The starting design is a 64-residue minibinder that lays two helices across the strands and neighboring loops of its target, a single-stranded DNA-binding protein from Acetobacteraceae.

Target sequence: MAQTLSLAIVIGNLGADPEIRTGQDGHRVAFFRLATDSHRTDTHTGRRVPQTVWHRIVCHNDFLTDLLERRARKGQLVFVRGAYEVRPGTDQGPPEPEIVVSAQDGDVRILTDTGR

Starting binder sequence: SLIIRNKMLREINRRHIGQLKAYIKYKAPGNKRVQRKLAEIIAKLRSKNIILSKKIRALERALQ

Predicted complex (target, then binder):
């Protein structure tokens, strides 16, 4: 009867200004993507090659959504902590992983002023 | 149980603190603004763990 927990942190560059959507219940949600740079070993050559990974972020926290709308701009360095979840696939697309910042848990912090 | 869940979260917070400290040292060594903002995040996680430790002790006493 083990308890389970799935949390992730990401520090990455904002790919575009966040998109803010309001649901039918009036709840505001921010959507954005962060790029992280890493390396992998090419199994054919043994060389280290650069690899950019894009992380989808969904923020349901009203205060953080308002902050993102006012302050977050493409290129800024952003810290995110949230639940790692996989949105199931549909006829319109494959399953997509997301990091979800809830109303009670997680965090988003803009680490640079502009474009950094 | 709440005790197990709170202990797991405390351990994840400790791990994230370590990862953030490593980031400061190896990825942002000359960026004082980023370092300062990440230090604030670390402080918040430490404060959360103090609160979790108090909750764990209270829950454990309630079982005795």
């Amino acid at each position: 009867m083990a308890q389970t927990l799935s949390l992730a942190i990401v520090i990455g560059n904002l790919g575009a200004d966040p998109e803010i959507r309001t649901g039918q219940d009036g709840h505001r949600v921010a959507f954005f993507r962060l790029a992280t740079d890493s390396h992998r070993t090419d199994t054919h050559t043994g060389r280290r090659v650069p690899q950019t990974v894009w992380h989808r972020i969904v923020c349901h926290n009203d205060f953080l959504t308002d902050l993102l709308e006012r302050r977050a701009r493409k290129g800024q360095l952003v810290f995110v902590r949230g639940a790692y979840e996989v949105r199931p696939g549909t006829d319109q697309g494959p399953p997509e992983p997301e990091i979800v910042v809830s109303a009670q848990d997680g965090d988003v912090r803009i680490l640079t002023d502009t474009g950094r | 149980s709440l005790i197990i869940r709170n202990k797991m979260l405390r351990e994840i917070n400790r791990r994230h603190i370590g990862q953030l400290k490593a980031y400061i040292k190896y990825k942002a060594p000359g960026n004082k603004r980023v370092q300062r903002k990440l230090a604030e995040i670390i402080a918040k996680l430490r404060s959360k763990n103090i609160i979790l430790s108090k909750k764990i002790r209270a829950l454990e006493r309630a079982l005795q």

Helix 1 runs from the target's N-terminal loop (Gln3 to Leu5) along a hydrophobic strand surface (Leu7, Ile9, Ile11), and hydrogen-bonds to target Arg81. Helix 2 covers target Leu77, Phe79 and Leu111, with salt bridges to Asp107 and Asp113.

All structures and binding effects here are computed predictions, and experiments might show something different. Each mutant carries replacements in the binder and is compared with its parent, the best design up to that point.

## Mutant 1: position 9

Leucine 9 to tryptophan is strongly disfavored by the calculation. In the parent, Leu9 rests against target Leu5, whereas the mutant cannot be placed reliably on the target. The indole ring may be too bulky for this spot beside the N-terminal loop.

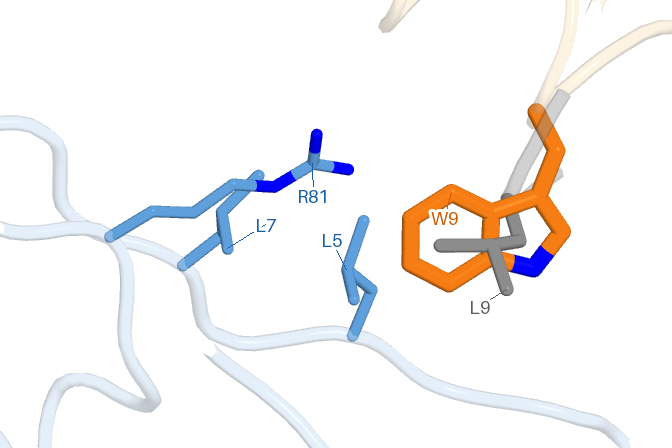
Leucine 9 (gray) to tryptophan (orange), with target Leu5, Leu7 and Arg81 in blue. Dashes in these pictures mark polar contacts in a single prediction; a bond that most other predictions lack is treated as absent in the text.

## Mutant 2: positions 23 and 33

With tyrosine 23 to isoleucine and arginine 33 to tyrosine, predicted binding is greatly reduced. The parent's Tyr23 covers target Ile11, and its Arg33 forms a salt bridge with target Asp113. No dependable complex emerges for the mutant, and the effects of the two replacements cannot be separated.

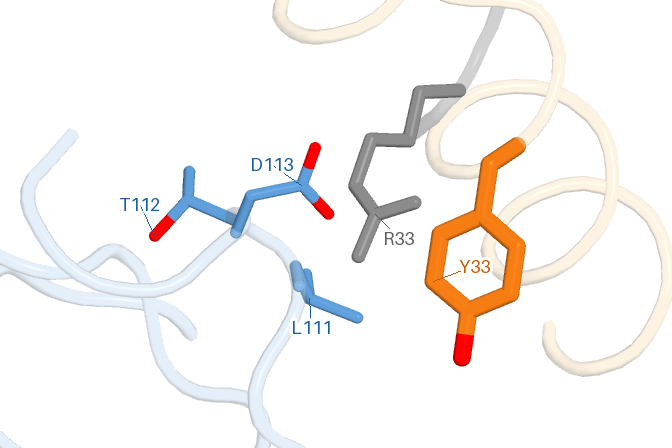
Arginine 33 to tyrosine, with target Leu111, Thr112 and Asp113.

## Mutant 3: positions 6, 43 and 48

Asparagine 6 to histidine, alanine 43 to isoleucine and lysine 48 to aspartate are together predicted to improve binding. None of these positions touches the target consistently, before or after, and binder Lys44 loses its salt bridge to target Asp107. The contacts do not explain the gain. This mutant becomes the parent.

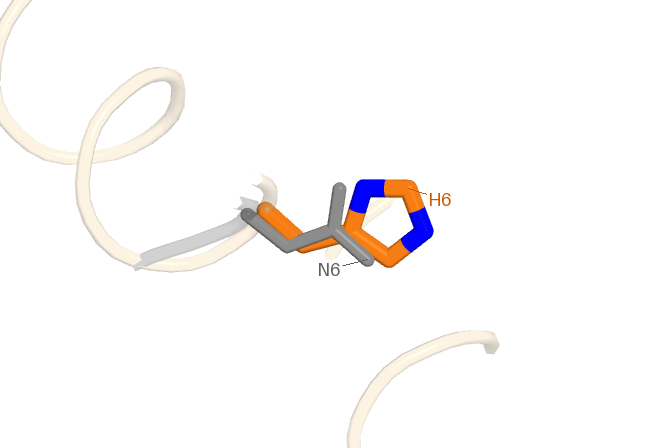
Asparagine 6 to histidine, with no target residue near enough to show.

## Mutant 4: positions 9, 19 and 47

Combining leucine 9 to tryptophan, glutamine 19 to glutamate and serine 47 to isoleucine gives much lower predicted affinity. The binder has no well-defined placement. In the parent, Gln19 only grazes target Ile9 and Ser47 has no regular partner. Tryptophan 9, already disfavored alone, could account for the result.

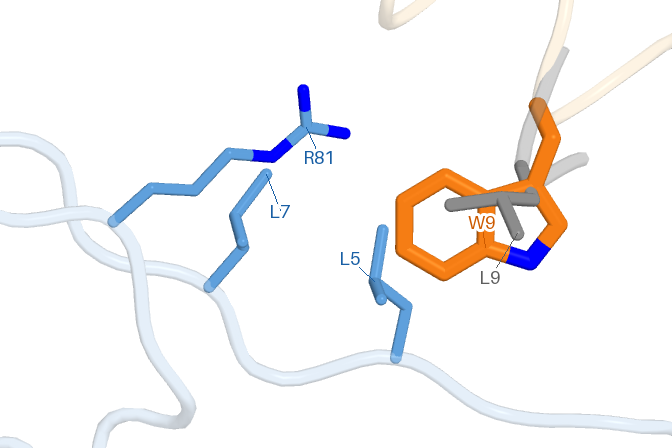
Leucine 9 to tryptophan, beside target Leu5, Leu7 and Arg81.

## Mutant 5: position 8

Methionine 8 to leucine is predicted to be strongly deleterious. The binder's Met8 lies against target Gln3, Thr4 and Leu5, which leucine only brushes. Both side chains are hydrophobic, so shape is the likelier cause: the shorter, branched leucine may be unable to follow the loop as flexible methionine does.

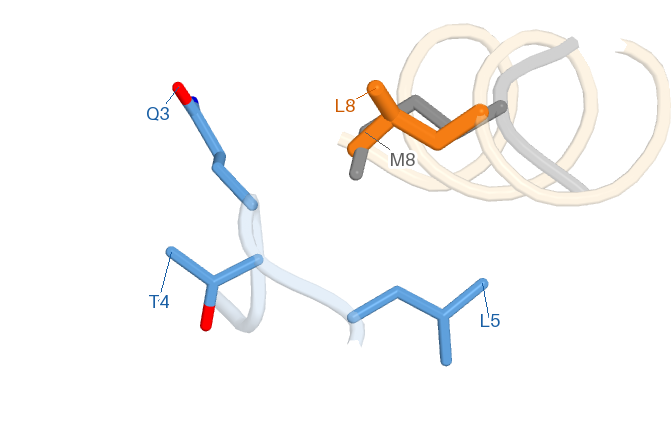
Methionine 8 to leucine, with target Gln3, Thr4 and Leu5.

## Mutant 6: position 20

Leucine 20 to valine leaves predicted binding essentially unchanged. Binder Leu20 sits against target Phe79, while the smaller valine makes only light contact with target Ile9 and Phe79. This position seems to tolerate some loss of hydrophobic bulk, but the parent is kept.

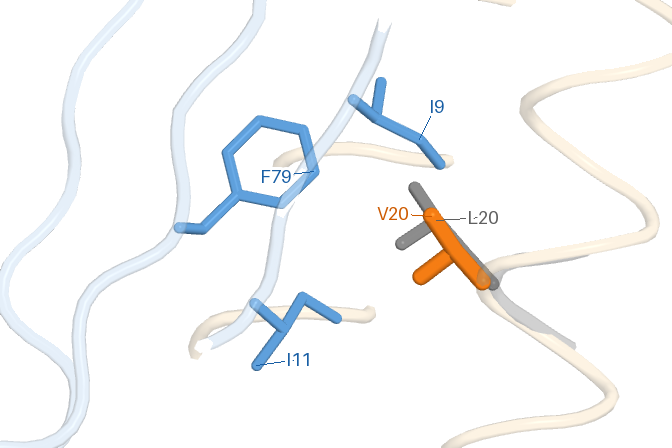
Leucine 20 to valine, with target Ile9, Ile11 and Phe79.

## Mutant 7: positions 9, 18 and 21

Leucine 9 to tryptophan, glycine 18 to alanine and lysine 21 to isoleucine are jointly predicted to impair binding severely. No convincing complex results. The parent's Gly18 and Lys21 make no lasting target contact, so suspicion again falls on replacing the leucine that meets target Leu5.

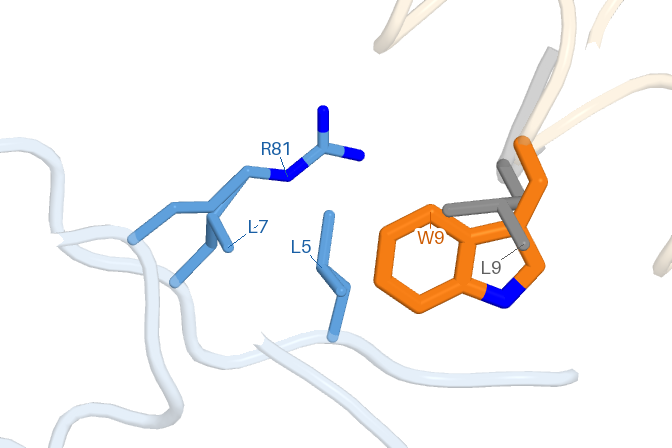
Leucine 9 to tryptophan, near target Leu5, Leu7 and Arg81.

## Mutant 8: positions 5, 9 and 34

Arginine 5 to valine, leucine 9 to asparagine and valine 34 to phenylalanine are, as a set, heavily disfavored by the calculation. In the parent, Arg5 hydrogen-bonds to the backbone of target Thr4, Leu9 meets target Leu5, and Val34 nestles against target Leu77 and Leu111. The mutant's position on the target is uncertain. A lost hydrogen bond, a polar group at a hydrophobic contact and crowding by the new ring could each contribute.

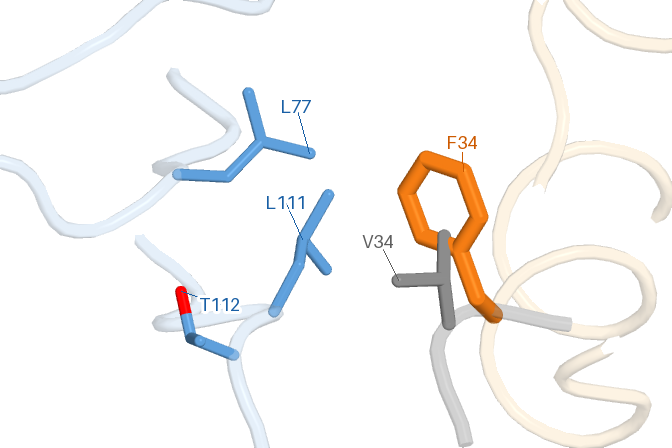
Valine 34 to phenylalanine, with target Leu77, Leu111 and Thr112.

## Mutant 9: position 23

Tyrosine 23 to phenylalanine is predicted to be neutral. Either ring covers target Ile11, which suggests that the aromatic surface makes the contact and the hydroxyl adds little. The parent keeps its tyrosine.

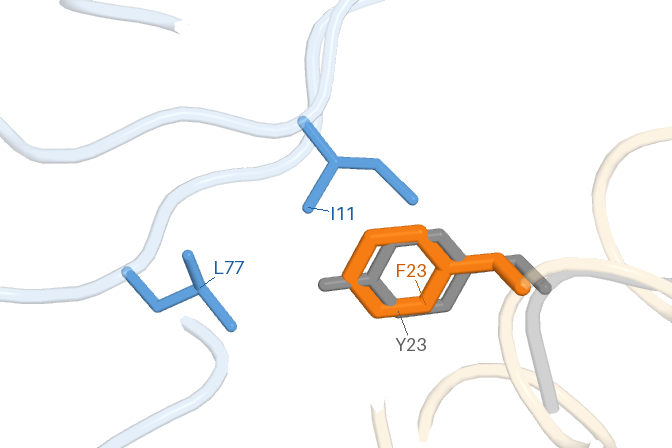
Tyrosine 23 to phenylalanine, with target Ile11 and Leu77.

## Mutant 10: positions 16 and 40

After histidine 16 to proline and glutamate 40 to tyrosine, predicted affinity is far lower. The parent's His16 contacts target Leu7, Ile9 and Arg81 and hydrogen-bonds to that arginine, whereas its Glu40 just skims target Arg109. The mutant finds no reliable fit. Proline is the likelier cause, since it removes the imidazole and tends to break helices, though it is not tested alone.

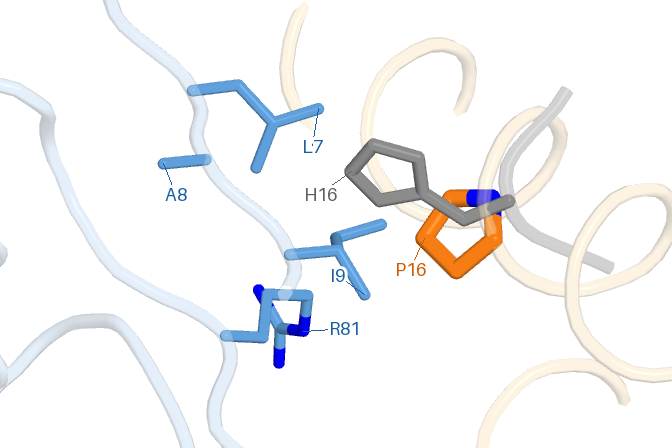
Histidine 16 to proline, with target Leu7, Ala8, Ile9 and Arg81.

## Mutant 11: positions 8, 13 and 33

Methionine 8 to histidine, asparagine 13 to glutamate and arginine 33 to tryptophan together reduce predicted binding sharply. They alter the residues that engage the target's N-terminal loop, Arg81 and Asp113, respectively. With changes spread so widely and no trustworthy structure of the complex, no single replacement can be blamed.

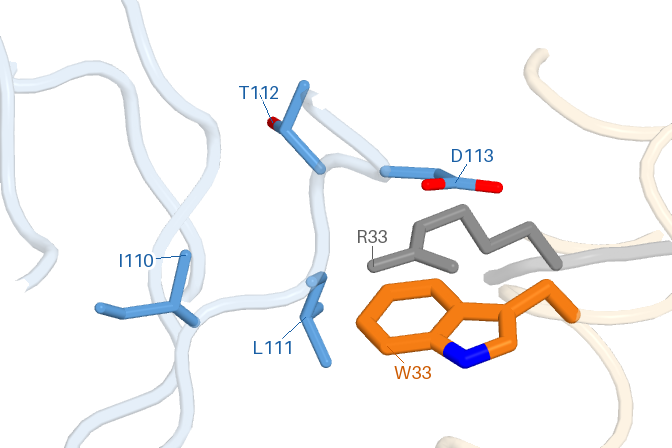
Arginine 33 to tryptophan, with target Ile110, Leu111, Thr112 and Asp113.

## Mutant 12: positions 5 and 34

Arginine 5 to alanine with valine 34 to alanine is predicted to be highly deleterious. The binding geometry becomes uncertain. Alanine cannot supply the arginine's hydrogen bond to the backbone of target Thr4, and it offers less surface than valine to target Leu77 and Leu111. Either loss may matter.

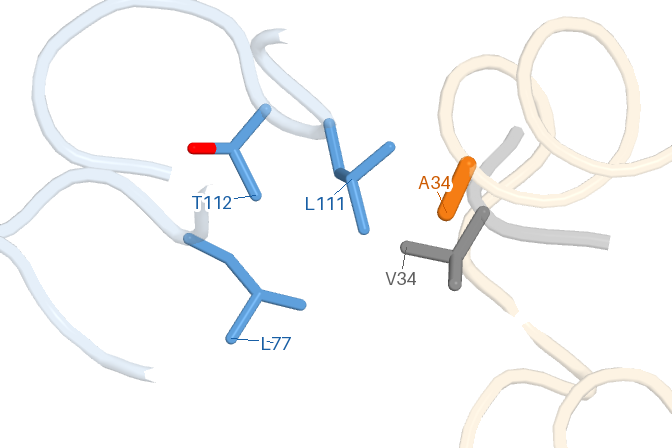
Valine 34 to alanine, with target Leu77, Leu111 and Thr112.

## Mutant 13: positions 12 and 33

With isoleucine 12 to valine and arginine 33 to tyrosine, predicted binding is about the same, and the parent stays. Valine preserves the contacts with target Leu5 and Leu7. Tyrosine gives up the salt bridge to target Asp113, but lies along target Leu111 to Asp113 and removes a positive charge near target Arg71. Binder Lys37 loses its contact with target Leu111. These gains and losses may cancel. The tolerance of Tyr33 here also points to isoleucine 23 as the likelier problem in mutant 2.

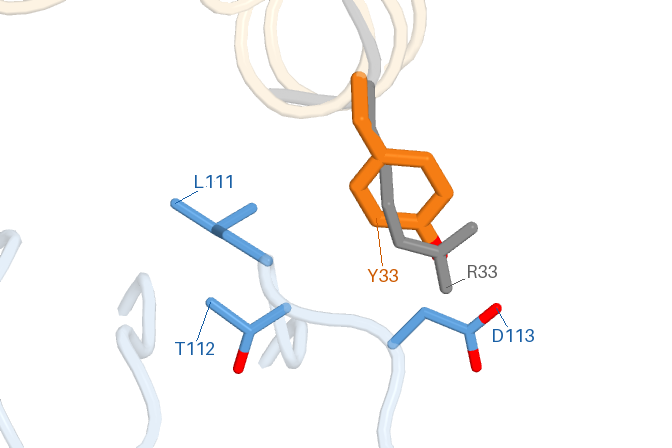
Arginine 33 to tyrosine, beside target Leu111, Thr112 and Asp113.

## Mutant 14: position 9

Leucine 9 to tryptophan, now alone in the current parent, is again strongly disfavored by the calculation. The leucine's contact with target Leu5 gives way to a poorly defined complex, consistent with too little room for a large ring.

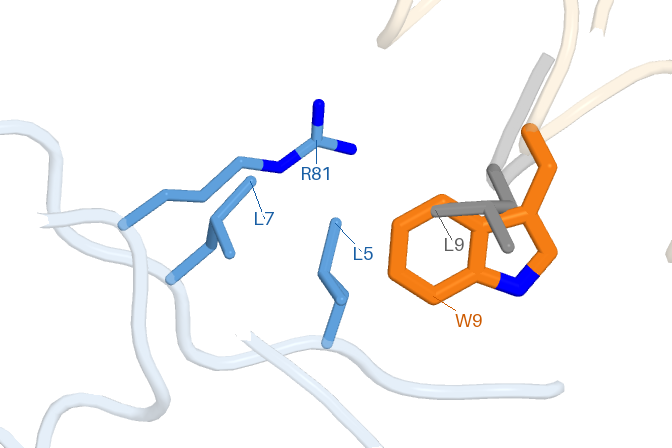
Leucine 9 to tryptophan, with target Leu5, Leu7 and Arg81.

## Mutant 15: positions 4 and 45

Isoleucine 4 to serine together with leucine 45 to tyrosine gives higher predicted affinity. Binder Leu45 scarcely reaches target Arg81, but tyrosine lies against target Phe79 and Arg81 and hydrogen-bonds to the latter. Meanwhile, binder position 4 lets go of target Gln3, and binder Met8 of target Leu5. An aromatic ring suits both a phenyl and a guanidinium neighbor, so tyrosine plausibly drives the gain, although its effect is not isolated. Both replacements are carried forward.

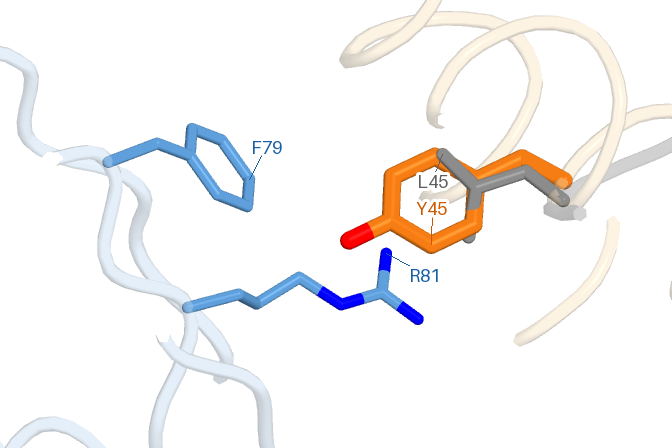
Leucine 45 to tyrosine, with target Phe79 and Arg81.

## Mutant 16: positions 5, 33 and 45

Arginine 5 to asparagine, arginine 33 to asparagine and tyrosine 45 to tryptophan are together predicted to impair binding greatly. Binder Asn5 still touches target Gln3 but lacks the arginine's hydrogen bond to target Thr4 and its salt bridge to target Asp105. Binder Asn33 trades contact with target Asp113 for a hydrogen bond to the Leu111 backbone. Tryptophan reaches target Ile9 but makes no hydrogen bond to Arg81.

Elsewhere, binder Lys37 gains a hydrogen bond to the backbone of target Ile110. However, binder Ile12 and Gln19 part from target Leu7 and Ile9, and binder His16 loses its hydrogen bond to target Arg81, suggesting that helix 1 loosens.

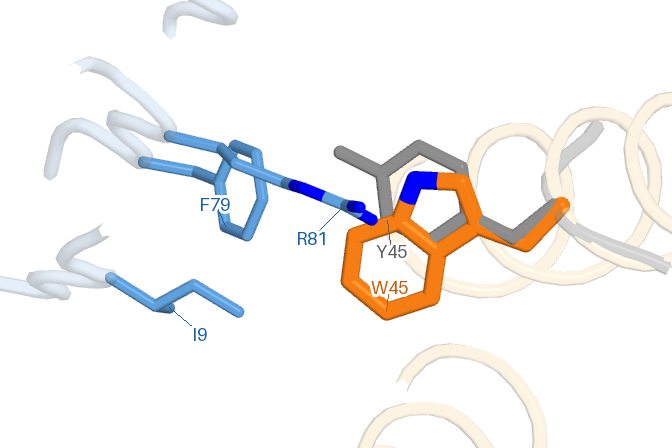
Tyrosine 45 to tryptophan, with target Ile9, Phe79 and Arg81.

## Mutant 17: position 8

Methionine 8 to histidine is predicted to be beneficial, and this mutant becomes the parent. Where methionine touches target Gln3 and Thr4, histidine settles against target Leu5, although binder Arg5 loses its hydrogen bond to target Thr4. The flat ring may fit this loop in a way that branched leucine, tested in an earlier parent, does not. The same histidine is present in mutant 11, so a disfavored combination can include a useful replacement.

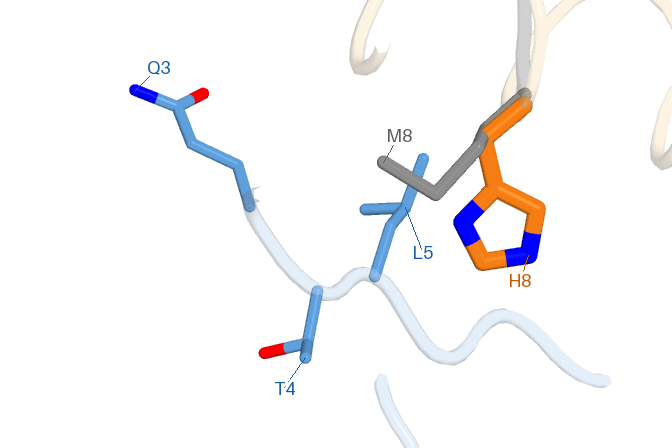
Methionine 8 to histidine, with target Gln3, Thr4 and Leu5.

## Mutant 18: positions 38 and 45

With leucine 38 to threonine and tyrosine 45 to tryptophan, predicted binding is reduced. Binder Leu38 spans target Ile11 and Leu111, while the smaller, polar threonine only grazes Leu111. Tryptophan contacts target Phe79 and Arg81, where this parent's tyrosine contacts just Arg81. Lost hydrophobic contact at position 38 is a reasonable explanation, but tryptophan may share the cost.

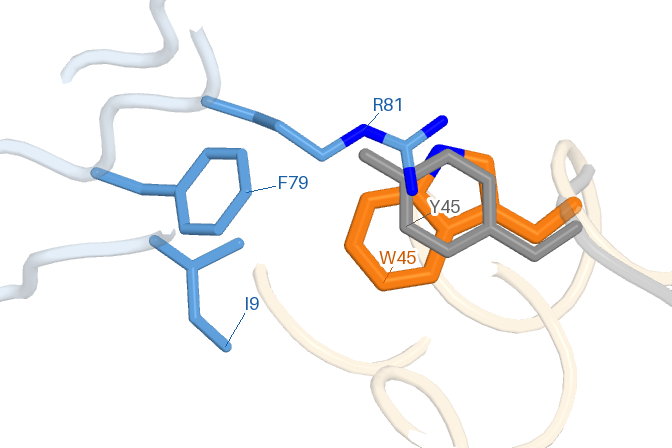
Tyrosine 45 to tryptophan, beside target Ile9, Phe79 and Arg81.

## Mutant 19: position 37

Lysine 37 to methionine is predicted to be neutral and is not carried forward. Both side chains lean on target Leu111, so the contact probably depends on lysine's hydrocarbon stem more than on its charge.

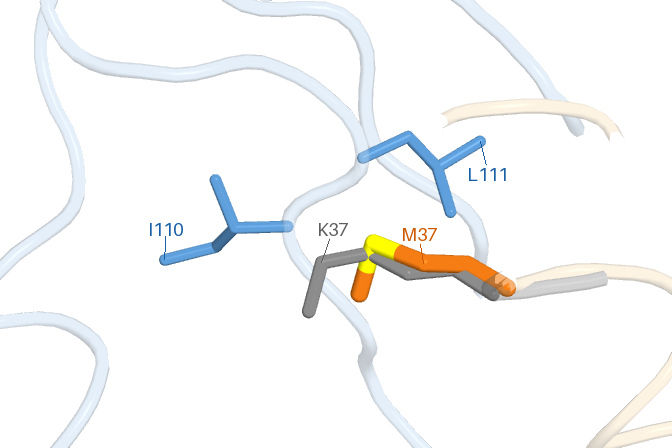
Lysine 37 to methionine, with target Ile110 and Leu111.

## The resulting design

The best design overall is mutant 17, whose predicted binding is greatly improved over the start and whose interface is modelled with confidence. It carries Ser4, His6, His8, Ile43, Tyr45 and Asp48.

Final binder sequence: SLISRHKHLREINRRHIGQLKAYIKYKAPGNKRVQRKLAEIIIKYRSDNIILSKKIRALERALQ

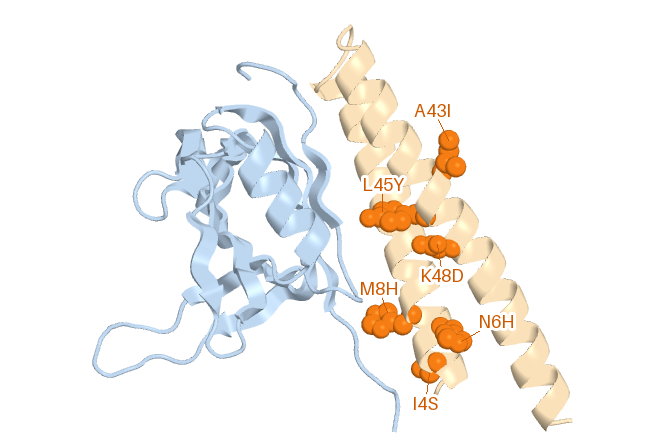
The final complex, with the target in pale blue, the binder in pale orange and the side chains that differ from the start as orange spheres.

## What this target wants from a binder

The predictions favor a hydrophobic face closely fitted to the target's strands and loops. On helix 1, Leu9 and Ile12 meet target Leu5, Leu20 covers target Ile9 and Phe79, and a tyrosine or phenylalanine at 23 covers target Ile11. On helix 2, Val34 and Leu38 gather around target Leu111, and Ile41 meets target Phe79 and Arg109. There is some latitude: the binder tolerates valine at 20, methionine at 37, and valine at 12 paired with tyrosine at 33.

Around target Arg81, the favored designs combine rings with hydrogen-bonding groups, supplied by binder Asn13, His16 and Tyr45. At the target's N-terminal loop, they place histidine at binder position 8 and retain Arg5.

The predictions argue most directly against tryptophan at binder position 9 and leucine at 8. On the weaker evidence of combined replacements, they also discourage proline at 16, isoleucine at 23, phenylalanine or alanine at 34, threonine at 38, tryptophan at 45 and removal of Arg5.